A tryptophan on a helix is the landmark of this site, which also offers other aromatic rings and several charged side chains. The target is a DUF6504 domain-containing protein from Bacillota, and the binder is a helical minibinder of 94 residues.

Target sequence: MTHEDRKDRVTGSGIQGKPLQSRFIGSPVKVEYSQEPGYKRPLTLSWDGQEAAVSEVISRWDDWGFGATPPKRRHWWQRRHRTYYRVKTADGRTFELYYDRSRREWFLTREILGS

Starting binder: QSMREIIELLFQLLYAIEDFLPSEYVEEIFEIIEEAFEVLEDYDERRARRLFRRFRRFYRRFRRGYRDGDRHVRYADRLMRRLLRRFRRFLRSQ

Folding the sequences together gives this model.
Amino acid sequence: MTHEDRKDRVTGSGIQGKPLQSRFIGSPVKVEYSQEPGYKRPLTLSWDGQEAAVSEVISRWDDWGFGATPPKRRHWWQRRHRTYYRVKTADGRTFELYYDRSRREWFLTREILGS
Amino acid sequence: QSMREIIELLFQLLYAIEDFLPSEYVEEIFEIIEEAFEVLEDYDERRARRLFRRFRRFYRRFRRGYRDGDRHVRYADRLMRRLLRRFRRFLRSQ
Repeated sequence: MTHEDRKDRVTGSGIQGKPLQSRFIGSPVKVEYSQEPGYKRPLTLSWDGQEAAVSEVISRWDDWGFGATPPKRRHWWQRRHRTYYRVKTADGRTFELYYDRSRREWFLTREILGS
Repeated sequence: QSMREIIELLFQLLYAIEDFLPSEYVEEIFEIIEEAFEVLEDYDERRARRLFRRFRRFYRRFRRGYRDGDRHVRYADRLMRRLLRRFRRFLRSQ
């Protein structure tokens, strides 16, 4: 039996969900995208001499950075307004990346292993 | 039915309109978000109702200017209608 909120192991596949492991990347990524209503849909990722076509956007969520934010003024808008994506690439890998609205830049956070 | 949910929808709306509507609309949503944070920090019924009326007035202006629109305008309209419903629900729950 495994109970964890801090795991660092590669998880094999199974029909039932298992705790996912990930490999941190933390690098800028060049993203070709289609502008959809309300979000950018990633199509191609390029980083560190690699390129991968996105086959599926598994999930998307926003982080507006306001939970611990002072009640008003410039800092609420200047905080890390990010849209996170979990995507599957055509070669079968799964990545988490985000678009930073204030910097207008994309960052590849990590690869999700065993999915 | 929380002001936090309303603020999250306001950010979604801001993101949906910033590349497609004139800057005056974007600036008004910025100000509405700022006022919404004030309501979140220190709830006051008059302030909350004033915020709702300000957003409703914004929506009416948008409707007059963008009666027929492409899929981006229609999406923004759906978000605004959802925001109106959430605001009414929030005010009733207080």

Nothing here is measured: all structures and outcomes come from computation. Each mutant is made from, and compared with, the parent, meaning the best design so far.

## Mutant 1: Reversing a charge

Binder Arg71, in helix 4, forms a salt bridge with target Glu36 and rests on target Pro37. What does Arg71Glu do?

Prediction: The substitution is predicted to be harmless but no real gain, so the parent stays. Glu71 keeps the proline contact and loses the bridge. A new bridge from binder Glu38 to target Arg73 may compensate.

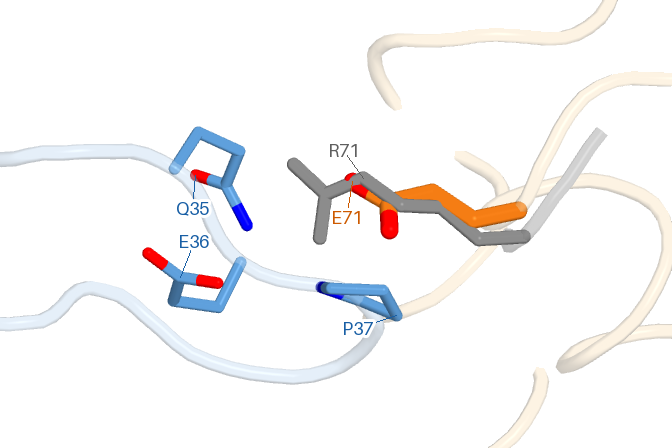
Arg71Glu, with the old side chain gray, the new one orange, and target Gln35, Glu36 and Pro37 blue. Only one of the repeated predictions is pictured each time, with dashes for its possible hydrogen bonds; some don't hold up in repeat predictions, and the text doesn't count them.

## Mutant 2: Position 11

Binder Phe11, in helix 1, sits among target Trp64, Phe66, Trp76, Trp77 and His81. How does Phe11Leu fare?

Prediction: The mutant is predicted to bind better and becomes the parent. Leu11 still meets target Trp64, Phe66 and Trp76, while binder Asp19 and Glu41 gain salt bridges to target Arg104 and Arg73, respectively. A smaller hydrophobic side chain may settle more easily among these rings.

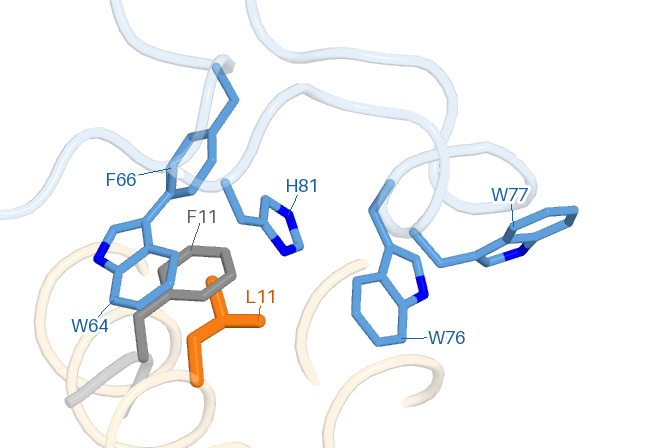
Phe11Leu among target Trp64, Phe66, Trp76, Trp77 and His81.

## Mutant 3: Early helix 1

Binder Arg4 lies against target Phe66 and hydrogen-bonds to the target's Gly67 backbone; binder Glu8 touches target Trp64. What follows from Arg4Met with Glu8Asp?

Prediction: The modelled interface improves, and both substitutions are kept. Met4 contacts target Phe66 and Pro70, and Asp8 hydrogen-bonds to Trp64, though binder Glu41 loses its bridge. Methionine may suit the nonpolar surface, or the shorter acid may align better with the indole NH.

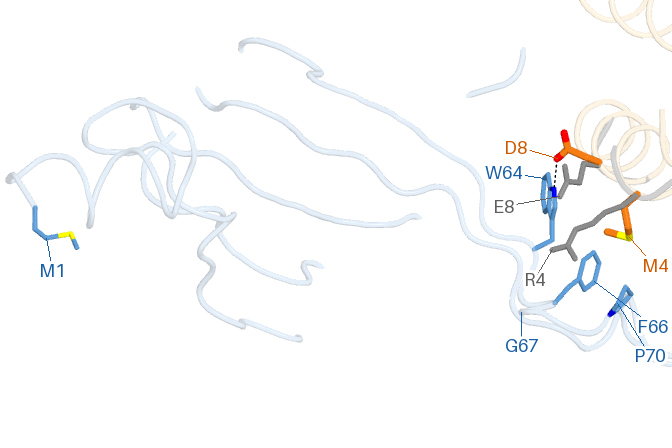
Arg4Met and Glu8Asp near target Trp64, Phe66, Gly67 and Pro70.

## Mutant 4: Adding a hydroxyl

Binder Phe37, in helix 2, touches target Phe66, Pro71, Arg73 and Trp76, while binder Gln1 has no lasting contact. Do Gln1Asn and Phe37Tyr help or hurt?

Prediction: Predicted affinity rises, and both carry forward. Asn1 stays free, and Tyr37 meets only Trp76. Binder Ile7 and Asp8 gain packing against target Phe66 and Trp64, while contacts with target Pro70 and Arg73 disappear. Helix 1 may sit better, but the contacts give no clear explanation.

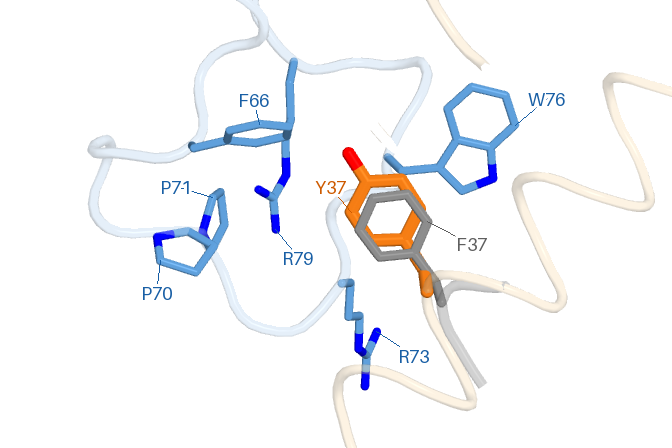
Phe37Tyr near target Phe66, Pro71, Arg73 and Trp76.

## Mutant 5: Across three helices

Binder Gln12 grazes target Asp62 and Trp64, binder Phe30 leans on target Trp76 and Trp77, and binder Phe58 has no steady target partner. What about Gln12Arg, Phe30Arg and Phe58Tyr?

Prediction: Together they are predicted to strengthen binding, giving a new parent. Arg12 forms a salt bridge with Asp62, Arg30 retains Trp76, and Tyr58 stays off the interface. The new charge pair is a plausible cause, though it is never tested alone.

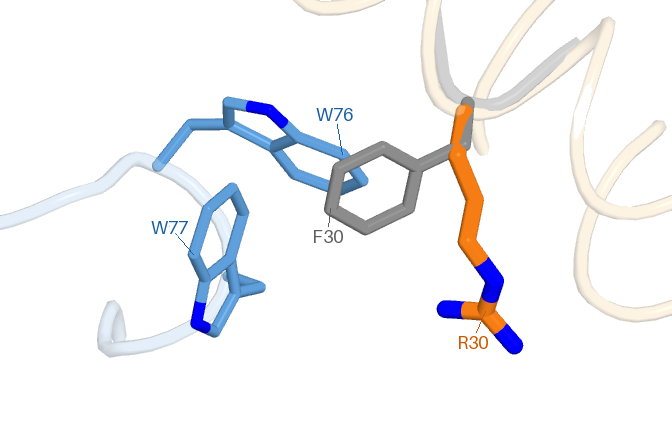
Phe30Arg beside target Trp76 and Trp77.

## Mutant 6: Tyrosines to acids

Binder Ala16 brushes target Gly38, binder Tyr37 meets target Trp76, and binder Tyr75 covers target Pro37 and Gly38. How do Ala16Leu, Tyr37Asp and Tyr75Glu fare?

Prediction: The mutant is predicted to bind far worse and is dropped. It cannot be placed reliably on the target. The acids may be poor replacements for rings on nonpolar surfaces, or leucine may crowd the glycine.

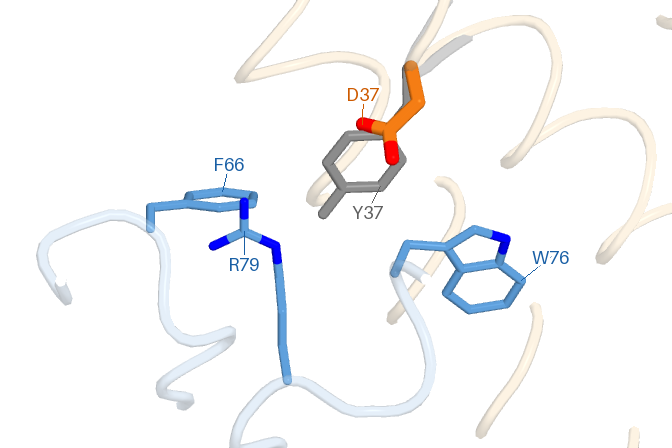
Tyr37Asp, overlaid on the parent's pose, with target Phe66, Trp76 and Arg79.

## Mutant 7: Positions 37 and 72

Binder His72 lies along target Gln35, Glu36 and Pro37. What if His72Met accompanies Tyr37Asp, which replaces the ring against target Trp76?

Prediction: Predicted affinity falls steeply, so the parent stands. Met72 keeps the same neighbours, and Asp37 still touches Trp76, adding a hydrogen bond to its backbone. New salt bridges appear, but binder Asp8 loses its hydrogen bond, and binder Leu14 and Phe20 lose packing. The added polar contacts apparently cannot make up for this.

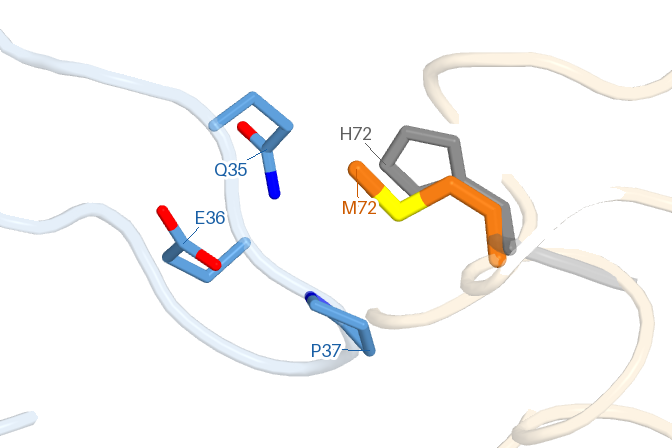
His72Met beside target Gln35, Glu36 and Pro37.

## Mutant 8: Side-chain shape

Binder Met4 touches target Phe66, binder Leu11 meets target Trp64 and Trp76, and binder His72 spans target Gln35 to Pro37. Do Met4Ile, Leu11Ile and His72Tyr make a difference?

Prediction: The modelled interface deteriorates sharply, and none is kept. Ile4 retains Phe66, Tyr72 hydrogen-bonds to the Gln35 backbone, and Ile11 trades Trp76 for target His81. Branching nearer the backbone may fit position 11 poorly, although any of the three could contribute.

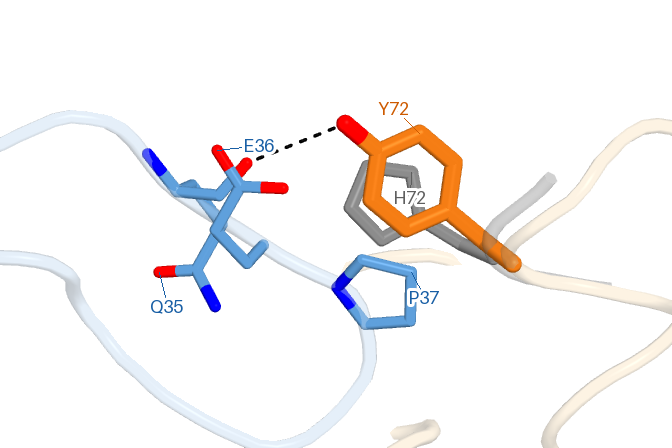
His72Tyr beside target Gln35, Glu36 and Pro37.

## Mutant 9: Leucine at 18

Binder Glu18, late in helix 1, forms a salt bridge with target Arg104. What does Glu18Leu do?

Prediction: It is predicted to be very harmful and is discarded. No dependable binding arrangement emerges. Leucine cannot pair with arginine's charge, which suggests that the bridge helps position the binder.

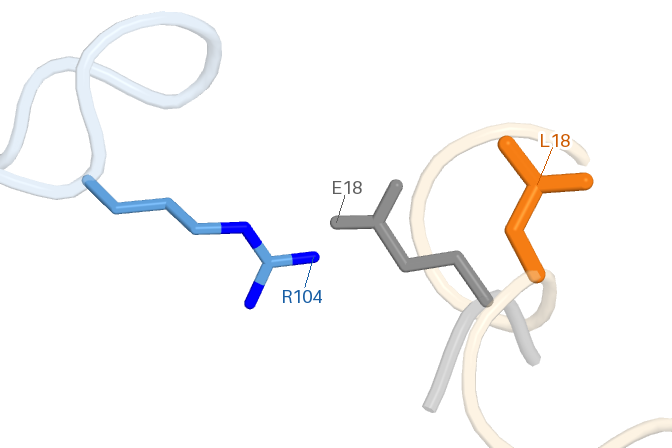
Glu18Leu, overlaid on the parent's pose, with target Arg104.

## Mutant 10: Tyrosine at 18

Aromatic rings can stack against arginine. How does Glu18Tyr compare with the glutamate that bridges to target Arg104?

Prediction: This mutant is also predicted to bind far worse, with its placement uncertain, so Glu18 stays. Both uncharged replacements point to a need for negative charge here.

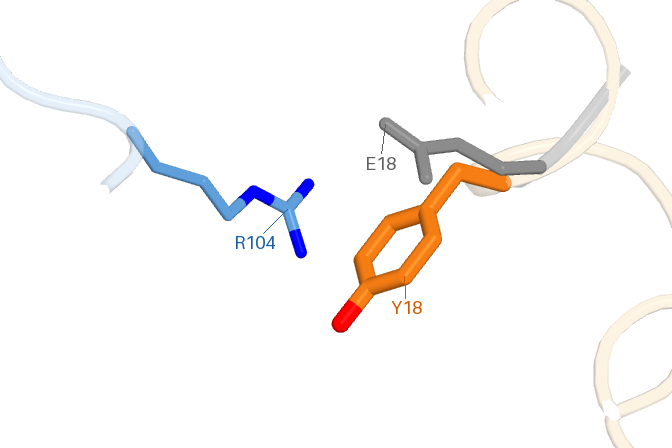
Glu18Tyr with target Arg104.

## Mutant 11: Positions 16, 20 and 33

Binder Ala16 skims target Gly38, binder Phe20 reaches target Gln35 from a loop, and binder Ile33 contacts target Trp76. What comes of Ala16Arg, Phe20His and Ile33Val?

Prediction: The set is predicted to weaken binding greatly and is left behind. There is no trustworthy complex to inspect. Crowding at position 16 or reduced hydrophobic packing at the others could be responsible.

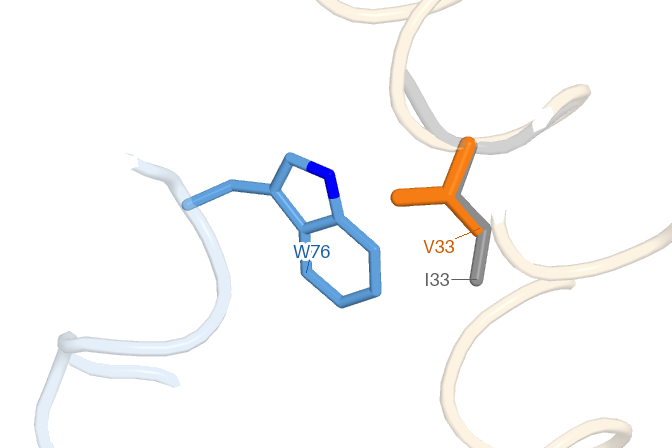
Ile33Val, overlaid on the parent's pose, with target Trp76.

## Mutant 12: Revisiting phenylalanine

Binder Met4 rests on target Phe66, and binder Leu11 on target Trp64 and Trp76. What happens with Met4Gln and Leu11Phe?

Prediction: Predicted affinity falls a long way, and the parent remains. Gln4 only grazes target Arg79. Phe11 meets both tryptophans plus target Arg79 and His81, but binder Ile7 loses Phe66 and binder Asp8 loses Trp64. The larger ring may displace its helix neighbours, consistent with mutant 2.

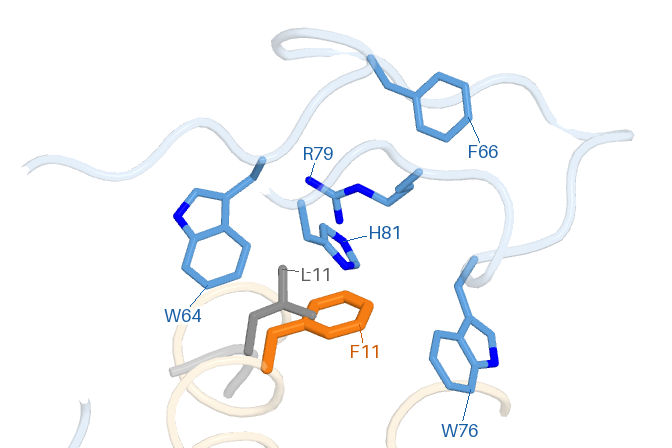
Leu11Phe among target Trp64, Phe66, Trp76, Arg79 and His81.

## Mutant 13: Neutralizing two acids

Binder Asp8 touches and hydrogen-bonds to target Trp64, while binder Glu34 lies against target Trp76. How do Asp8Gln and Glu34Ala fare?

Prediction: The pair is predicted to be very harmful and is not adopted. Gln8 touches Trp64 without the hydrogen bond, and Ala34 scarcely reaches Trp76. Either loss could matter, since even a charged side chain can pack through its carbon atoms.

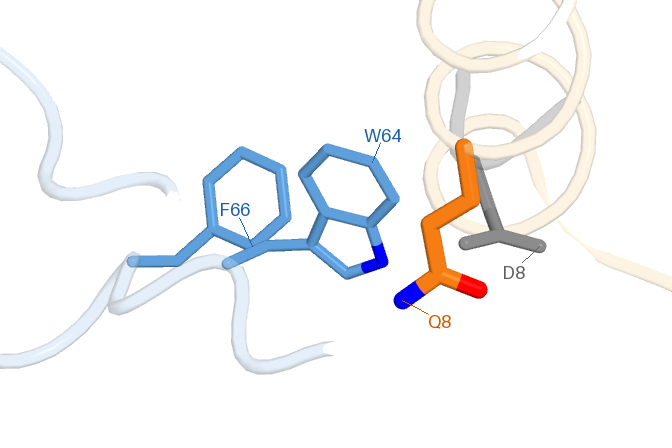
Asp8Gln beside target Trp64 and Phe66.

## Mutant 14: Positions 4 and 7

Binder Met4 and Ile7 both press against target Phe66. What is the effect of Met4Glu with Ile7Pro?

Prediction: The modelled interface deteriorates severely, and neither is kept. Both positions lose steady contact, and binder Asp8 loses its hydrogen bond, although polar contacts form elsewhere. Proline may distort helix 1, and glutamate probably suits the phenyl ring poorly.

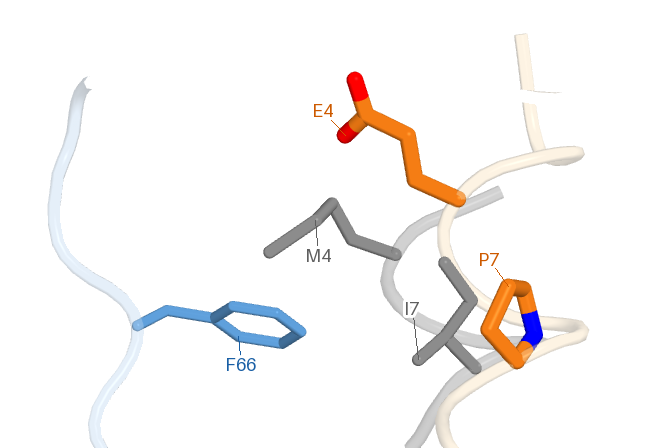
Met4Glu and Ile7Pro near target Phe66.

## Mutant 15: Around the tryptophan

Binder Leu14 and Glu34 both contact target Trp76. What do Leu14Asn and Glu34Met do?

Prediction: The mutant is predicted to bind much worse and is set aside. Met34 retains Trp76, but Asn14 disengages. The binder shifts, gaining salt bridges to target Arg101 while its Met4 and Ile7 leave target Phe66. Leucine may help hold helix 1 in register.

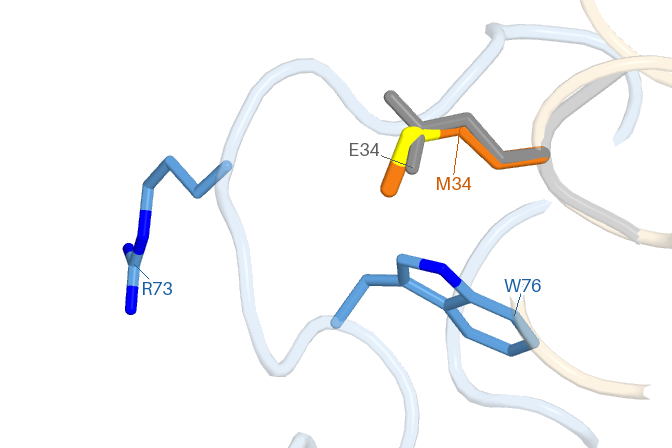
Glu34Met with target Arg73 and Trp76, the parent overlaid on the new pose.

## Mutant 16: Rings and an amide

Binder Ala16 lightly touches target Gly38, and binder Tyr37 meets target Trp76. Binder Arg71 engages the target's Gln35 backbone, Glu36 charge and Pro37 ring. What follows from Ala16Tyr, Tyr37Trp and Arg71Asn?

Prediction: These are predicted to weaken binding greatly, leaving the parent in place. No reliable pose results. That is true of every mutant enlarging Ala16, hinting at limited room, though each carries other substitutions.

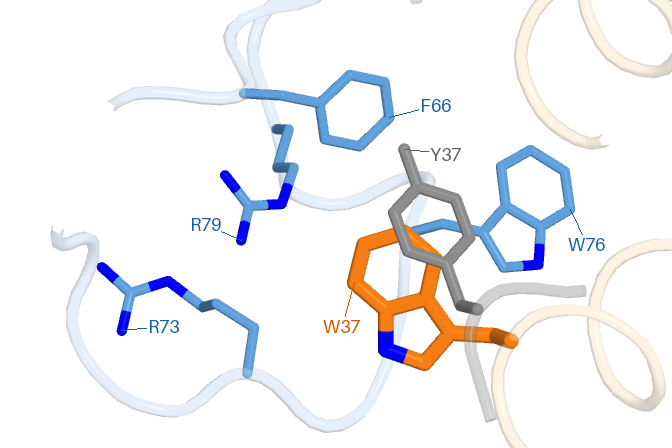
Tyr37Trp with target Phe66, Arg73, Trp76 and Arg79.

## Mutant 17: Similar sizes

Binder Met4 contacts target Phe66, and binder Glu18 pairs with target Arg104. Do Met4Leu and Glu18Gln change anything?

Prediction: Predicted affinity falls sharply, and both are discarded. Leu4 preserves the Phe66 contact, whereas Gln18 hardly meets Arg104. Glutamine has glutamate's shape without its charge, so, given mutants 9 and 10, the missing bridge is the likelier cause.

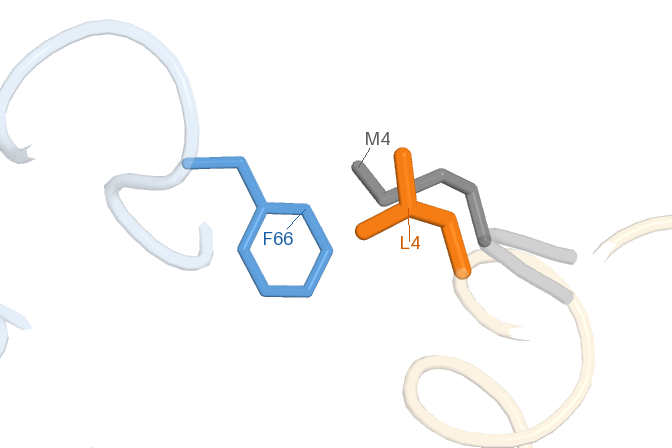
Met4Leu beside target Phe66.

## Mutant 18: Helices 1 and 4

Binder Ile7 touches target Phe66, binder Asp8 hydrogen-bonds to target Trp64, and binder Arg71 engages target Gln35 to Pro37. How do Ile7Leu, Asp8His and Arg71Ala fare?

Prediction: The combination is predicted to be very harmful and is dropped. Leu7 keeps Phe66, and His8 touches both rings without a hydrogen bond. Ala71 merely brushes Pro37, and binder His72 loses target Glu36. Lost polar contacts may be responsible, although position 71 tolerates losing its bridge in mutant 1.

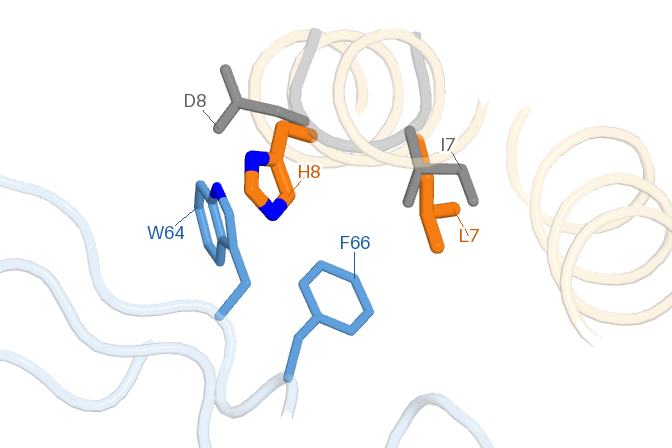
Asp8His and Ile7Leu beside target Trp64 and Phe66.

## Mutant 19: Positions 15, 19 and 30

Binder Tyr15 nestles among target Trp64, His81 and Arg101, hydrogen-bonding to the histidine. Binder Asp19 pairs with target Arg104, and binder Arg30 touches target Trp76. What about Tyr15Asn, Asp19Pro and Arg30Phe?

Prediction: The mutant is predicted to bind far worse and is not kept. Asn15 hydrogen-bonds to Arg101, Pro19 meets target Gln35, and Phe30 retains Trp76. Losing tyrosine's packing and aspartate's bridge probably outweighs the new contacts.

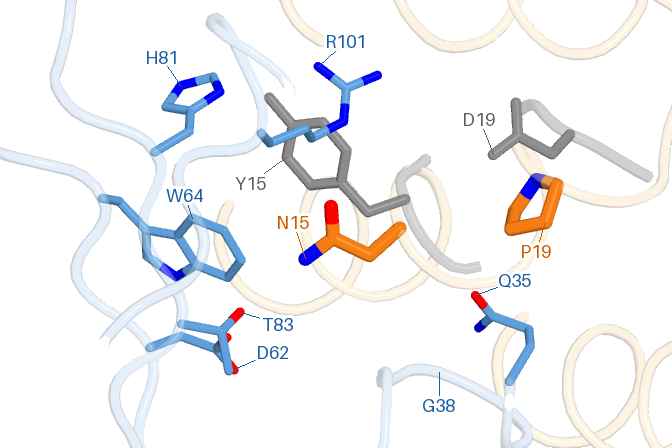
Tyr15Asn and Asp19Pro near target Gln35, Trp64, His81 and Arg101.

## What the predictions favor

The best design is mutant 5, predicted to bind far better than the start, with a confidently modelled interface. It carries Gln1Asn, Arg4Met, Glu8Asp, Phe11Leu, Gln12Arg, Phe30Arg, Phe37Tyr and Phe58Tyr.

Final binder: NSMMEIIDLLLRLLYAIEDFLPSEYVEEIREIIEEAYEVLEDYDERRARRLFRRFRRYYRRFRRGYRDGDRHVRYADRLMRRLLRRFRRFLRSQ

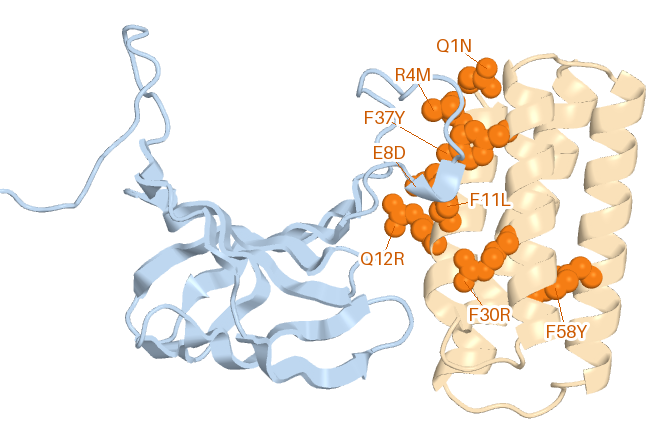
The final complex, with the target pale blue, the binder pale orange and side chains that differ from the start as orange spheres.

The predictions favor medium-sized hydrophobic side chains along binder helix 1: Met4 and Ile7 against target Phe66, Leu11 against target Trp64 and Trp76, and Leu14 against Trp76. Binder Arg30, Ile33, Glu34 and Tyr37 are long enough to pack around that same tryptophan, while binder Arg71, His72 and Tyr75 cover target Gln35 to Gly38.

Around this core they favor matched polar partners: acids at binder positions 18 and 19 for target Arg104, arginine at 12 for target Asp62, aspartate at 8 for target Trp64, and tyrosine at 15 for target His81.

Single substitutions give the clearest advice: prefer leucine to phenylalanine at binder position 11, and keep the charge at 18. Less certainly, the combined substitutions argue against bulk at 16, proline within helix 1, and small or acidic replacements for the interface tyrosines.